Substitutions in a minibinder against a Borrelia cytosolic protein

The starting design was a 74-residue helical minibinder that sat against a cytosolic protein from Borrelia, mainly through its third helix. All structures were computed, and the effect of each substitution was inferred from those predictions rather than measured.

Target sequence: MDIKINNNFDLIFNNDLNIIDGVEEQKQRLFIFLKTLKGSISYAPQWGLDYLYLLKVCKLGKLNQIKTYFYNVINELQINLVGIKVEIKLKKLNITFYFPGDSLETVINT

Starting design: MRKVRRLIRYLKRLLRKAKVKRKEAKKNVKDAIKFLKKLIKDRKKISKKELRFILLVVPYFIRTLIKKGYIVPN

Here is the predicted structure of the unmutated complex.
Amino acid sequence: MDIKINNNFDLIFNNDLNIIDGVEEQKQRLFIFLKTLKGSISYAPQWGLDYLYLLKVCKLGKLNQIKTYFYNVINELQINLVGIKVEIKLKKLNITFYFPGDSLETVINT
Amino acid sequence: MRKVRRLIRYLKRLLRKAKVKRKEAKKNVKDAIKFLKKLIKDRKKISKKELRFILLVVPYFIRTLIKKGYIVPN
């Protein structure tokens, strides 16, 4: 799994943690969540992608349950999406998250 | 390790000045500080790629807690 980091992601410390705002912040936060395996973070064991659940529902071909899972993720992250597209092809889960005027595409190997 | 030390300072300030609405969120911040301090101690055991990922995960996790209202910063 390759980790790609945006060049504009810098921590700005005046009196607060200042990170980019708006859709770009939401894309980066979602991207990092999706690259984190749930349970792998000792200080936040609930943070991260529930990969085992996704493997289970992908094998059963339950696209609506996959979509529902990601809408619950988006709600937990406090992210505003226009929509989600989910496809299963050749043991790959392809997901597109649609933001206002932008999108984030991701692939999860199943 | 300069960015790790800055992040520790930010989290310590957050514990002092923010109103924390959830005990678990307070524990998450304290545990993150412990983790980052250990990261500095064990620096030679971590790759540059792993360090960069940690420096993204911690701030974005804390930002999520703030957006959920579990931590209300000053």
């Amino acid at each position: 799994m390759d980790i790609k980091i945006n060049n504009n992601f810098d921590l700005i410390f005046n009196n607060d943690l200042n990170i980019i705002d708006g859709v770009e912040e939401q894309k980066q936060r979602l991207f990092i969540f999706l690259k984190t395996l749930k349970g792998s973070i000792s200080y936040a064991p609930q943070w991260g992608l529930d990969y085992l659940y996704l493997l289970k529902v992908c094998k059963l071909g339950k696209l609506n349950q996959i979509k529902t899972y990601f809408y619950n993720v988006i709600n937990e992250l406090q992210i505003n999406l226009v929509g989600i597209k989910v496809e299963i092809k050749l043991k790959k889960l392809n997901i597109t998250f649609y933001f206002p005027g932008d999108s984030l595409e991701t692939v999860i190997n199943t | 390790m300069r960015k790790v030390r800055r992040l520790i300072r930010y989290l310590k300030r957050l514990l002092r000045k923010a109103k924390v609405k959830r005990k678990e969120a307070k524990k998450n911040v304290k545990d993150a500080i412990k983790f980052l301090k250990k990261l500095i101690k064990d620096r030679k055991k971590i790759s540059k790629k792993e360090l960069r990922f940690i420096l993204l995960v911690v701030p974005y996790f804390i930002r999520t807690l703030i957006k959920k209202g579990y931590i209300v910063p000053n």

On helix 3, binder Tyr60 lay among target Ile19, Glu25, Gln28, Arg29 and Ile32, while binder Phe61 met target Tyr43, Ala44 and Trp47. Helix 2 gathered around target Tyr43, and helix 1 reached the target's stretch from Asp10 to Leu17. This was the initial working design, and each variant was built from and compared with the working design of the time.

Design 1. K67Y replaced a helix 3 lysine that rested against target Gln78 and Arg29, close to the latter's like charge. The variant was predicted to bind more weakly than the working design. No reliable pose emerged, so contacts could not explain why removing an apparent repulsion failed to help.

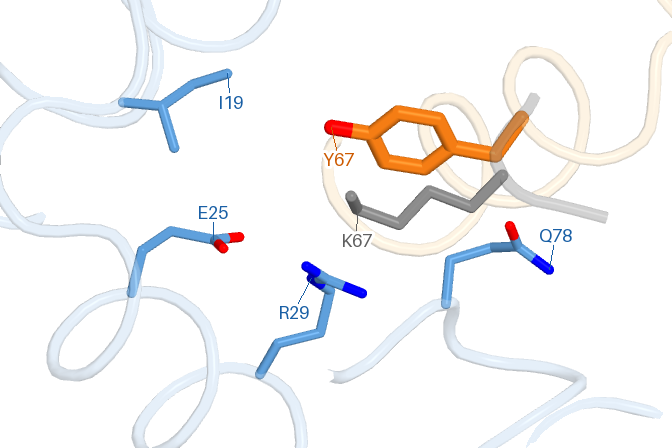
K67Y near target Arg29 and Gln78, with the old side chain gray, the new one orange and target residues blue. Dashes in these pictures mark polar contacts in a single prediction; the text goes by what most predictions agree on, which may be fewer bonds.

Design 2. Y60F removed the hydroxyl from binder Tyr60, which lay along the target helix bearing Gln28 and hydrogen-bonded to that residue. The substitution worsened predicted binding. The binder could not be placed with confidence, but the loss of the hydroxyl alone suggested that the hydrogen bond mattered.

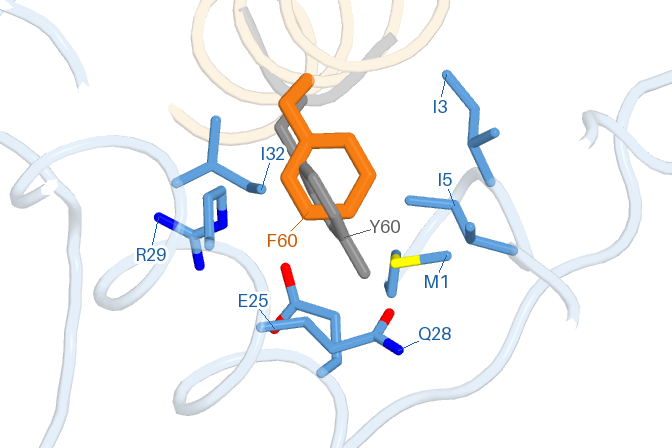
Y60F with target Glu25, Gln28, Arg29 and Ile32.

Design 3. A32I enlarged a helix 2 alanine that touched target Tyr43. With it in place, the binder was expected to underperform the working design. Its pose was uncertain, and one possibility is that a branched side chain lacked room so close to the ring.

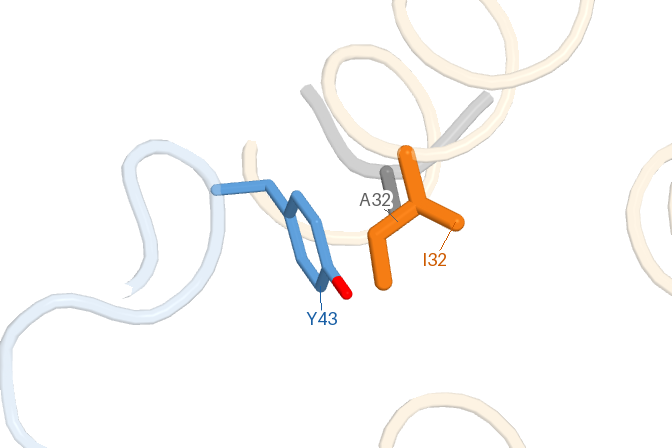
A32I beside target Tyr43.

Design 4. K67R kept the positive charge of the lysine next to target Arg29 and Gln78. For modelled binding, it was harmful. No dependable contacts were obtained, though the results for both arginine and tyrosine hinted that a broad, flat end group fitted poorly here.

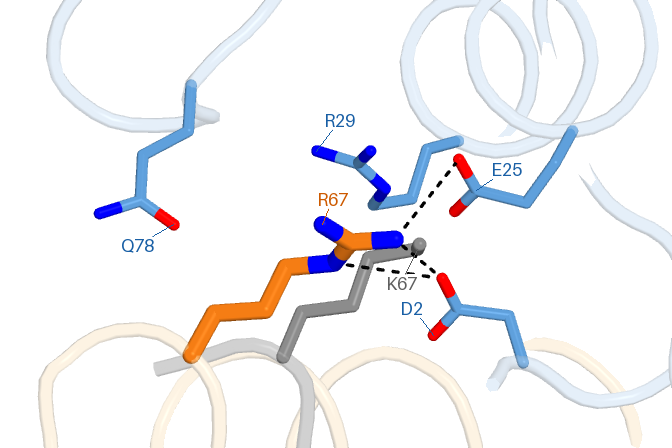
K67R with target Glu25, Arg29 and Gln78.

Design 5. R63Y replaced a helix 3 arginine that touched target Ile19 and formed salt bridges with Asp21 and Glu25. After this substitution, the binder was predicted to bind more loosely. Its placement was unresolved, and the rigid ring may have been hard to accommodate where a flexible chain had been.

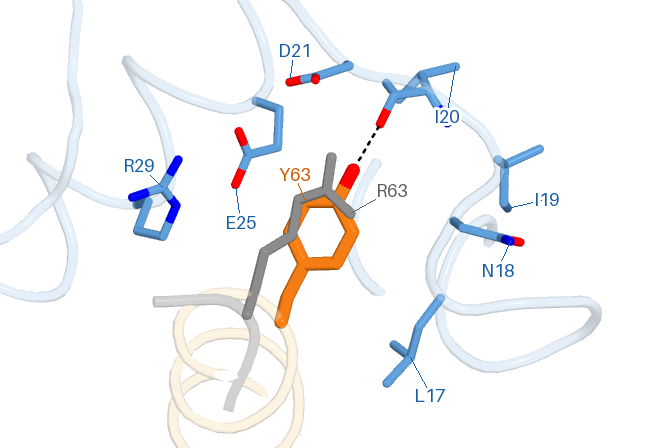
R63Y with target Ile19, Asp21 and Glu25.

Design 6. R63V exchanged the same salt-bridging arginine for a small hydrophobic residue. The computed hold on the target was essentially unchanged. Valine nestled against target Ile19 and Arg29, suggesting that compact packing could stand in for the salt bridges and that tyrosine's difficulty had been its shape. Arg63 was retained.

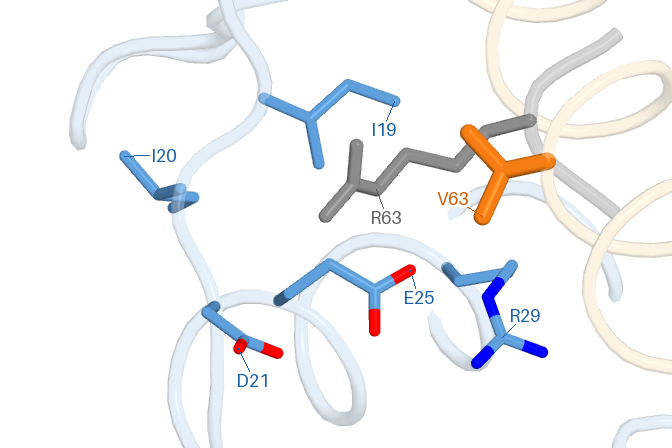
R63V with target Ile19, Asp21, Glu25 and Arg29.

Design 7. I54E put an acidic residue in place of a helix 3 isoleucine that had no consistent contact with the target. The variant was predicted to bind far more strongly and became the working design. Glu54 only grazed target Ile41 and Tyr43, too little to explain so large a gain. It may have acted indirectly, since glutamate suits helices and could offset some of this binder's abundant positive charge.

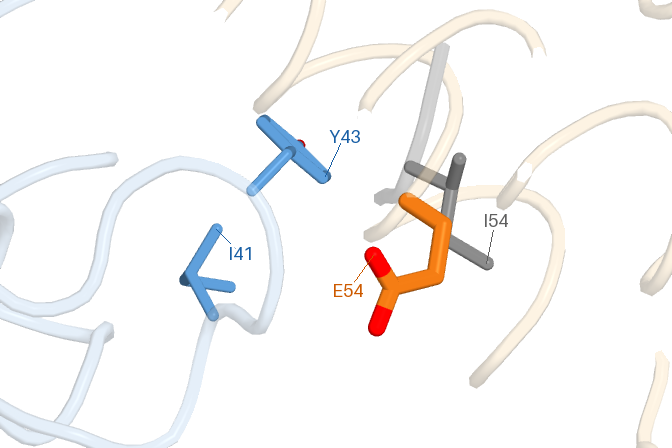
I54E near target Ile41 and Tyr43.

Design 8. V57I added a methylene group to a helix 3 valine that leaned on target Ile41. This worsened binding in the prediction. Isoleucine still met Ile41, and binder Pro59 gained contact with target Leu17, so the contacts gave no clear reason. The extra bulk may have disturbed an already close fit.

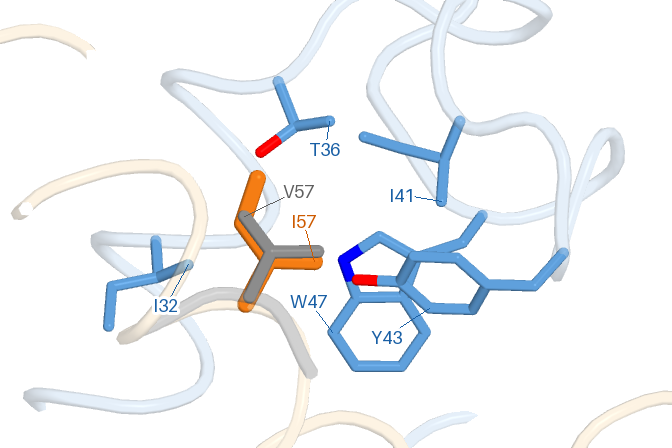
V57I with target Ile32, Thr36, Ile41 and Tyr43.

Design 9. T64L placed a larger, nonpolar residue where a helix 3 threonine had sat against target Trp47 and Leu77. With leucine there, the binder was predicted to fall far short of the working design. No trustworthy pose was found. Despite its hydrophobic neighbours, the site may have been too tight for leucine.

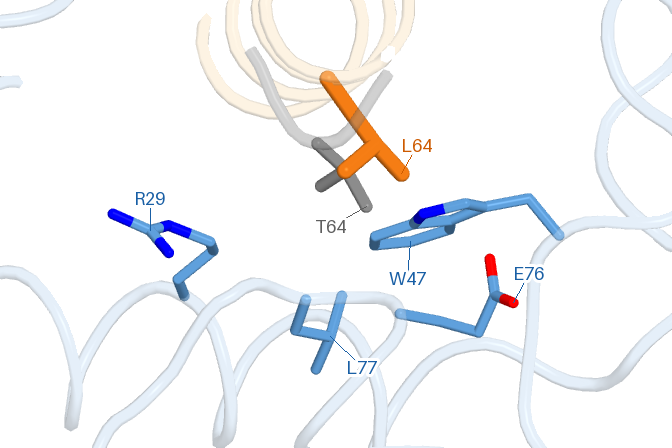
T64L with target Arg29, Trp47, Glu76 and Leu77.

Design 10. V58R introduced a long, charged side chain in place of a helix 3 valine that contacted target Tyr43. For predicted binding, it was very harmful. The complex could not be modelled reliably, but arginine plausibly disrupted the close packing of helices 2 and 3 around that tyrosine.

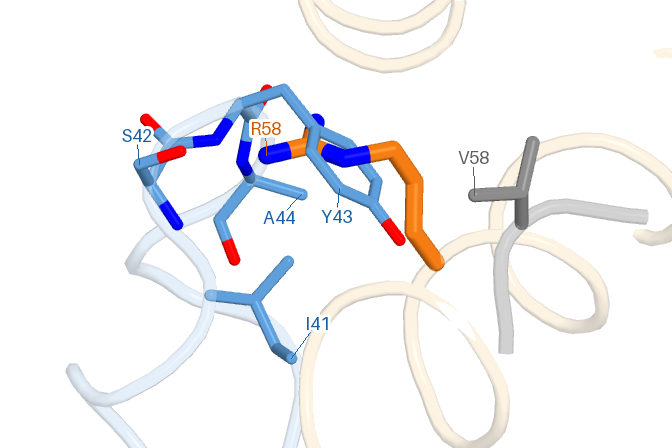
V58R laid onto the earlier design's pose, with target Ile41, Ser42, Tyr43 and Ala44.

Design 11. R13G removed a helix 1 side chain that, in the working design, formed a salt bridge with target Asp16. Afterwards the binder was expected to bind more loosely. Glycine made no lasting contact, and the bridge from binder Arg63 to target Asp21 also disappeared. Lost charge pairing and glycine's tendency to destabilize helices could both have contributed.

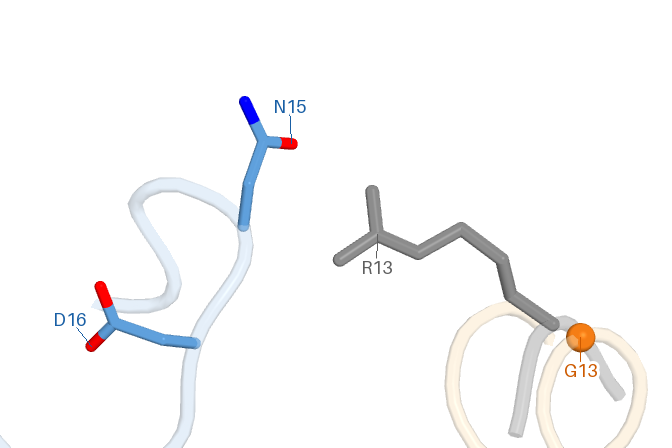
R13G near target Asn15 and Asp16.

Design 12. P59I replaced a proline within helix 3 that only brushed target Leu11 and Ile19. The modelled hold on the target tightened, and the substitution joined I54E in the working design. Ile59 packed against target Phe9, while binder Phe53 gained contact with target Ile32. Better hydrophobic packing probably helped, perhaps along with a more regular helix once proline was gone.

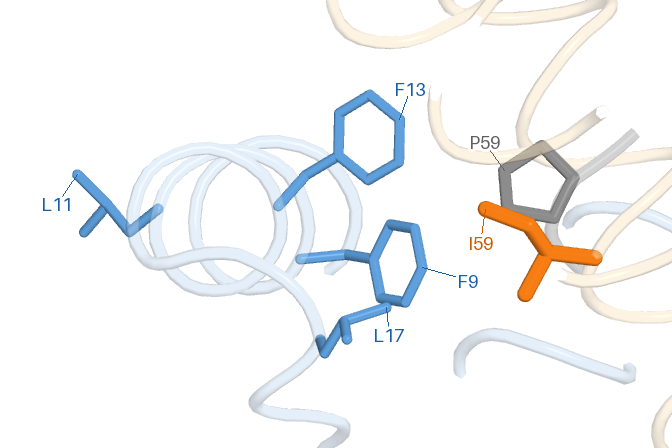
P59I with target Phe9, Leu11, Phe13 and Leu17.

Design 13. L56K put a charge at a helix 3 position where leucine lay against target Ile32. Binding was predicted to be on par with the working design, which kept its leucine. Lysine also touched Ile32, presumably through the hydrocarbon part of its side chain.

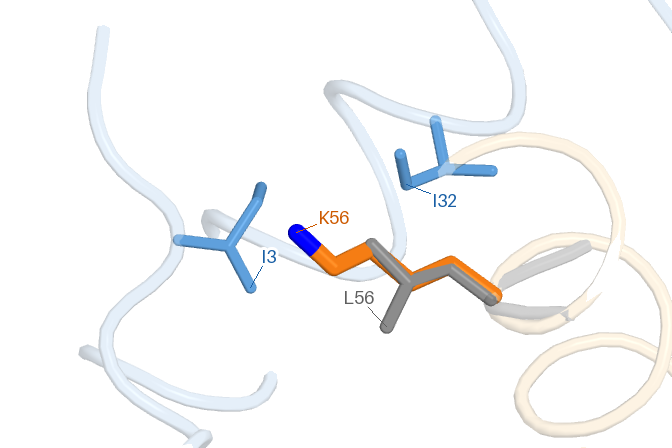
L56K with target Ile3 and Ile32, the old binder laid onto the new pose.

Design 14. L56H swapped that leucine beside target Ile32 for a polar ring. This left predicted binding about where it was, and the substitution was not kept. Histidine maintained the Ile32 contact and also reached target Ile5, an addition that apparently brought no net benefit.

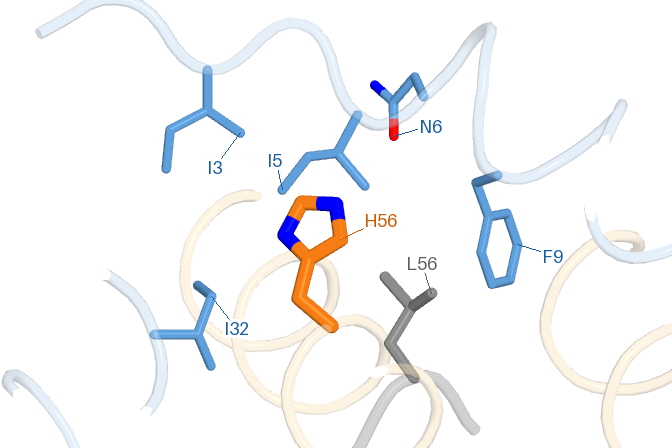
L56H with target Ile3, Ile5, Phe9 and Ile32.

Design 15. K3V replaced a helix 1 lysine that by then made only glancing contact with target Phe13. With valine in place, the binder roughly matched the working design in the prediction. Valine had no regular partner on the target, suggesting that the position contributed little. Lys3 stayed.

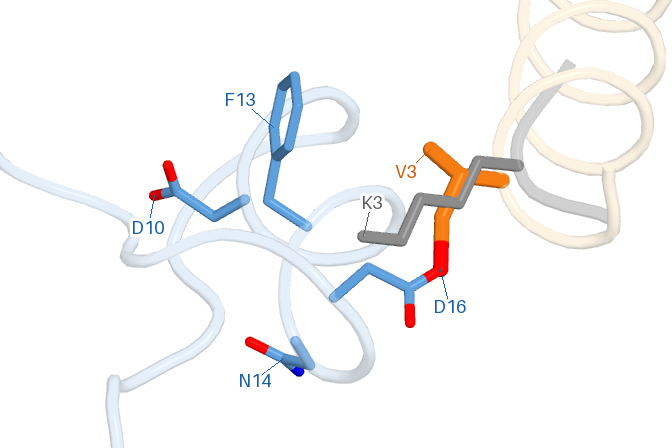
K3V near target Asp10, Phe13, Asn14 and Asp16.

Design 16. F35H put a smaller, more polar ring where a helix 2 phenylalanine met target Tyr43. For computed binding it was inconsequential, and it was not carried forward. Histidine still lay against Tyr43, and binder Arg63 gained a hydrogen bond to the backbone of target Ile20. Either ring seemed able to supply the packing.

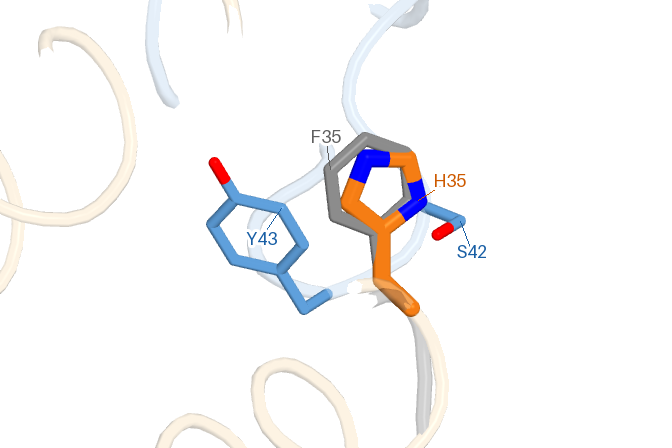
F35H with target Ser42 and Tyr43, the old binder laid onto the new pose.

Design 17. K68N shortened and neutralized a helix 3 lysine that touched target Gln78 and formed a salt bridge with Glu76. After the substitution, the binder was expected to bind much as before. Asparagine hydrogen-bonded to Gln78 and the backbone of Glu76, and binder Tyr10 picked up contact with target Asp16. The new interactions may have balanced the lost bridge. Lys68 remained.

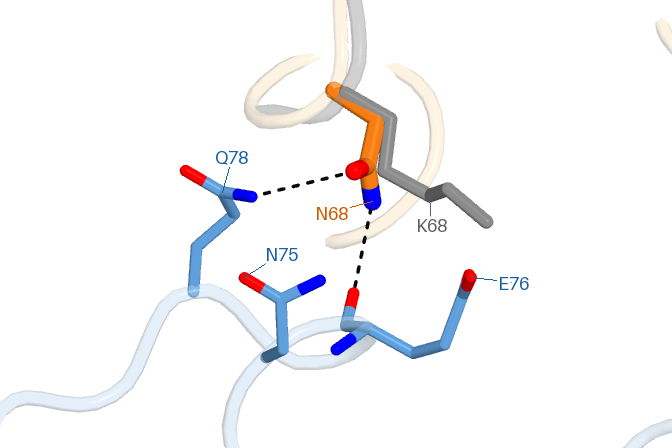
K68N with target Asn75, Glu76 and Gln78, the old binder laid onto the new pose.

Design 18. L56R placed arginine where binder Leu56 contacted target Ile32. The predicted hold on the target was about the same, so the working design stood. Like lysine and histidine, arginine preserved the Ile32 contact, which suggested that the position had room for a polar end group.

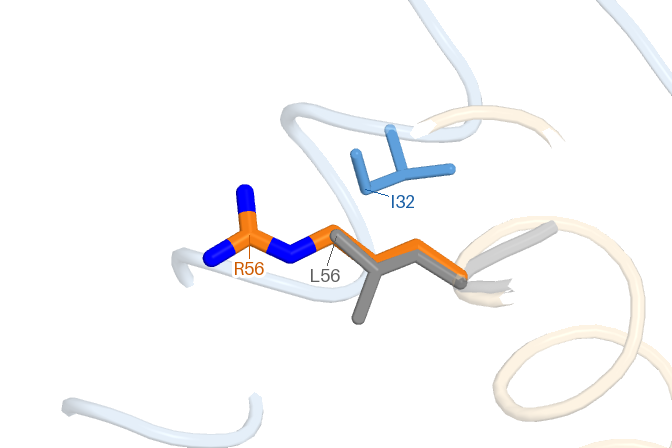
L56R beside target Ile32, the old binder laid onto the new pose.

The best design overall was I54E/P59I, which had a confidently modelled interface and was predicted to bind far better than the starting design.

Final design: MRKVRRLIRYLKRLLRKAKVKRKEAKKNVKDAIKFLKKLIKDRKKISKKELRFELLVVIYFIRTLIKKGYIVPN

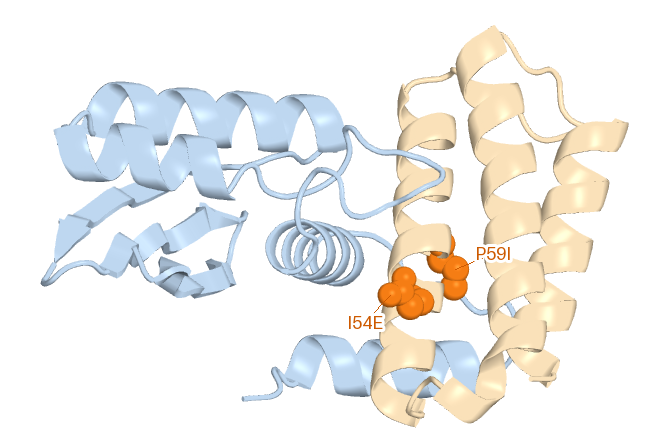
The final complex, with the target pale blue, the binder pale orange and the I54E/P59I side chains as orange spheres.

Against this target, the predictions favored an interface carried by binder helix 3. Position 60 called for tyrosine, whose hydroxyl could bond to target Gln28, and position 59 did better with isoleucine against target Phe9 than with proline. Compact side chains were preferred at binder Val57 beside target Ile41, at Ala32 and Val58 beside target Tyr43, and at Thr64 beside target Leu77. Binder Phe53 and Phe61 added aromatic packing but were never varied. Glutamate was strongly favored over isoleucine at position 54, although it hardly met the target.

The predictions tolerated lysine, histidine or arginine at binder position 56, valine at 3 and 63, histidine at 35 and asparagine at 68. They argued against enlarging the compact residues, putting tyrosine at 63, replacing Lys67 with tyrosine or arginine, or reducing Arg13 to glycine.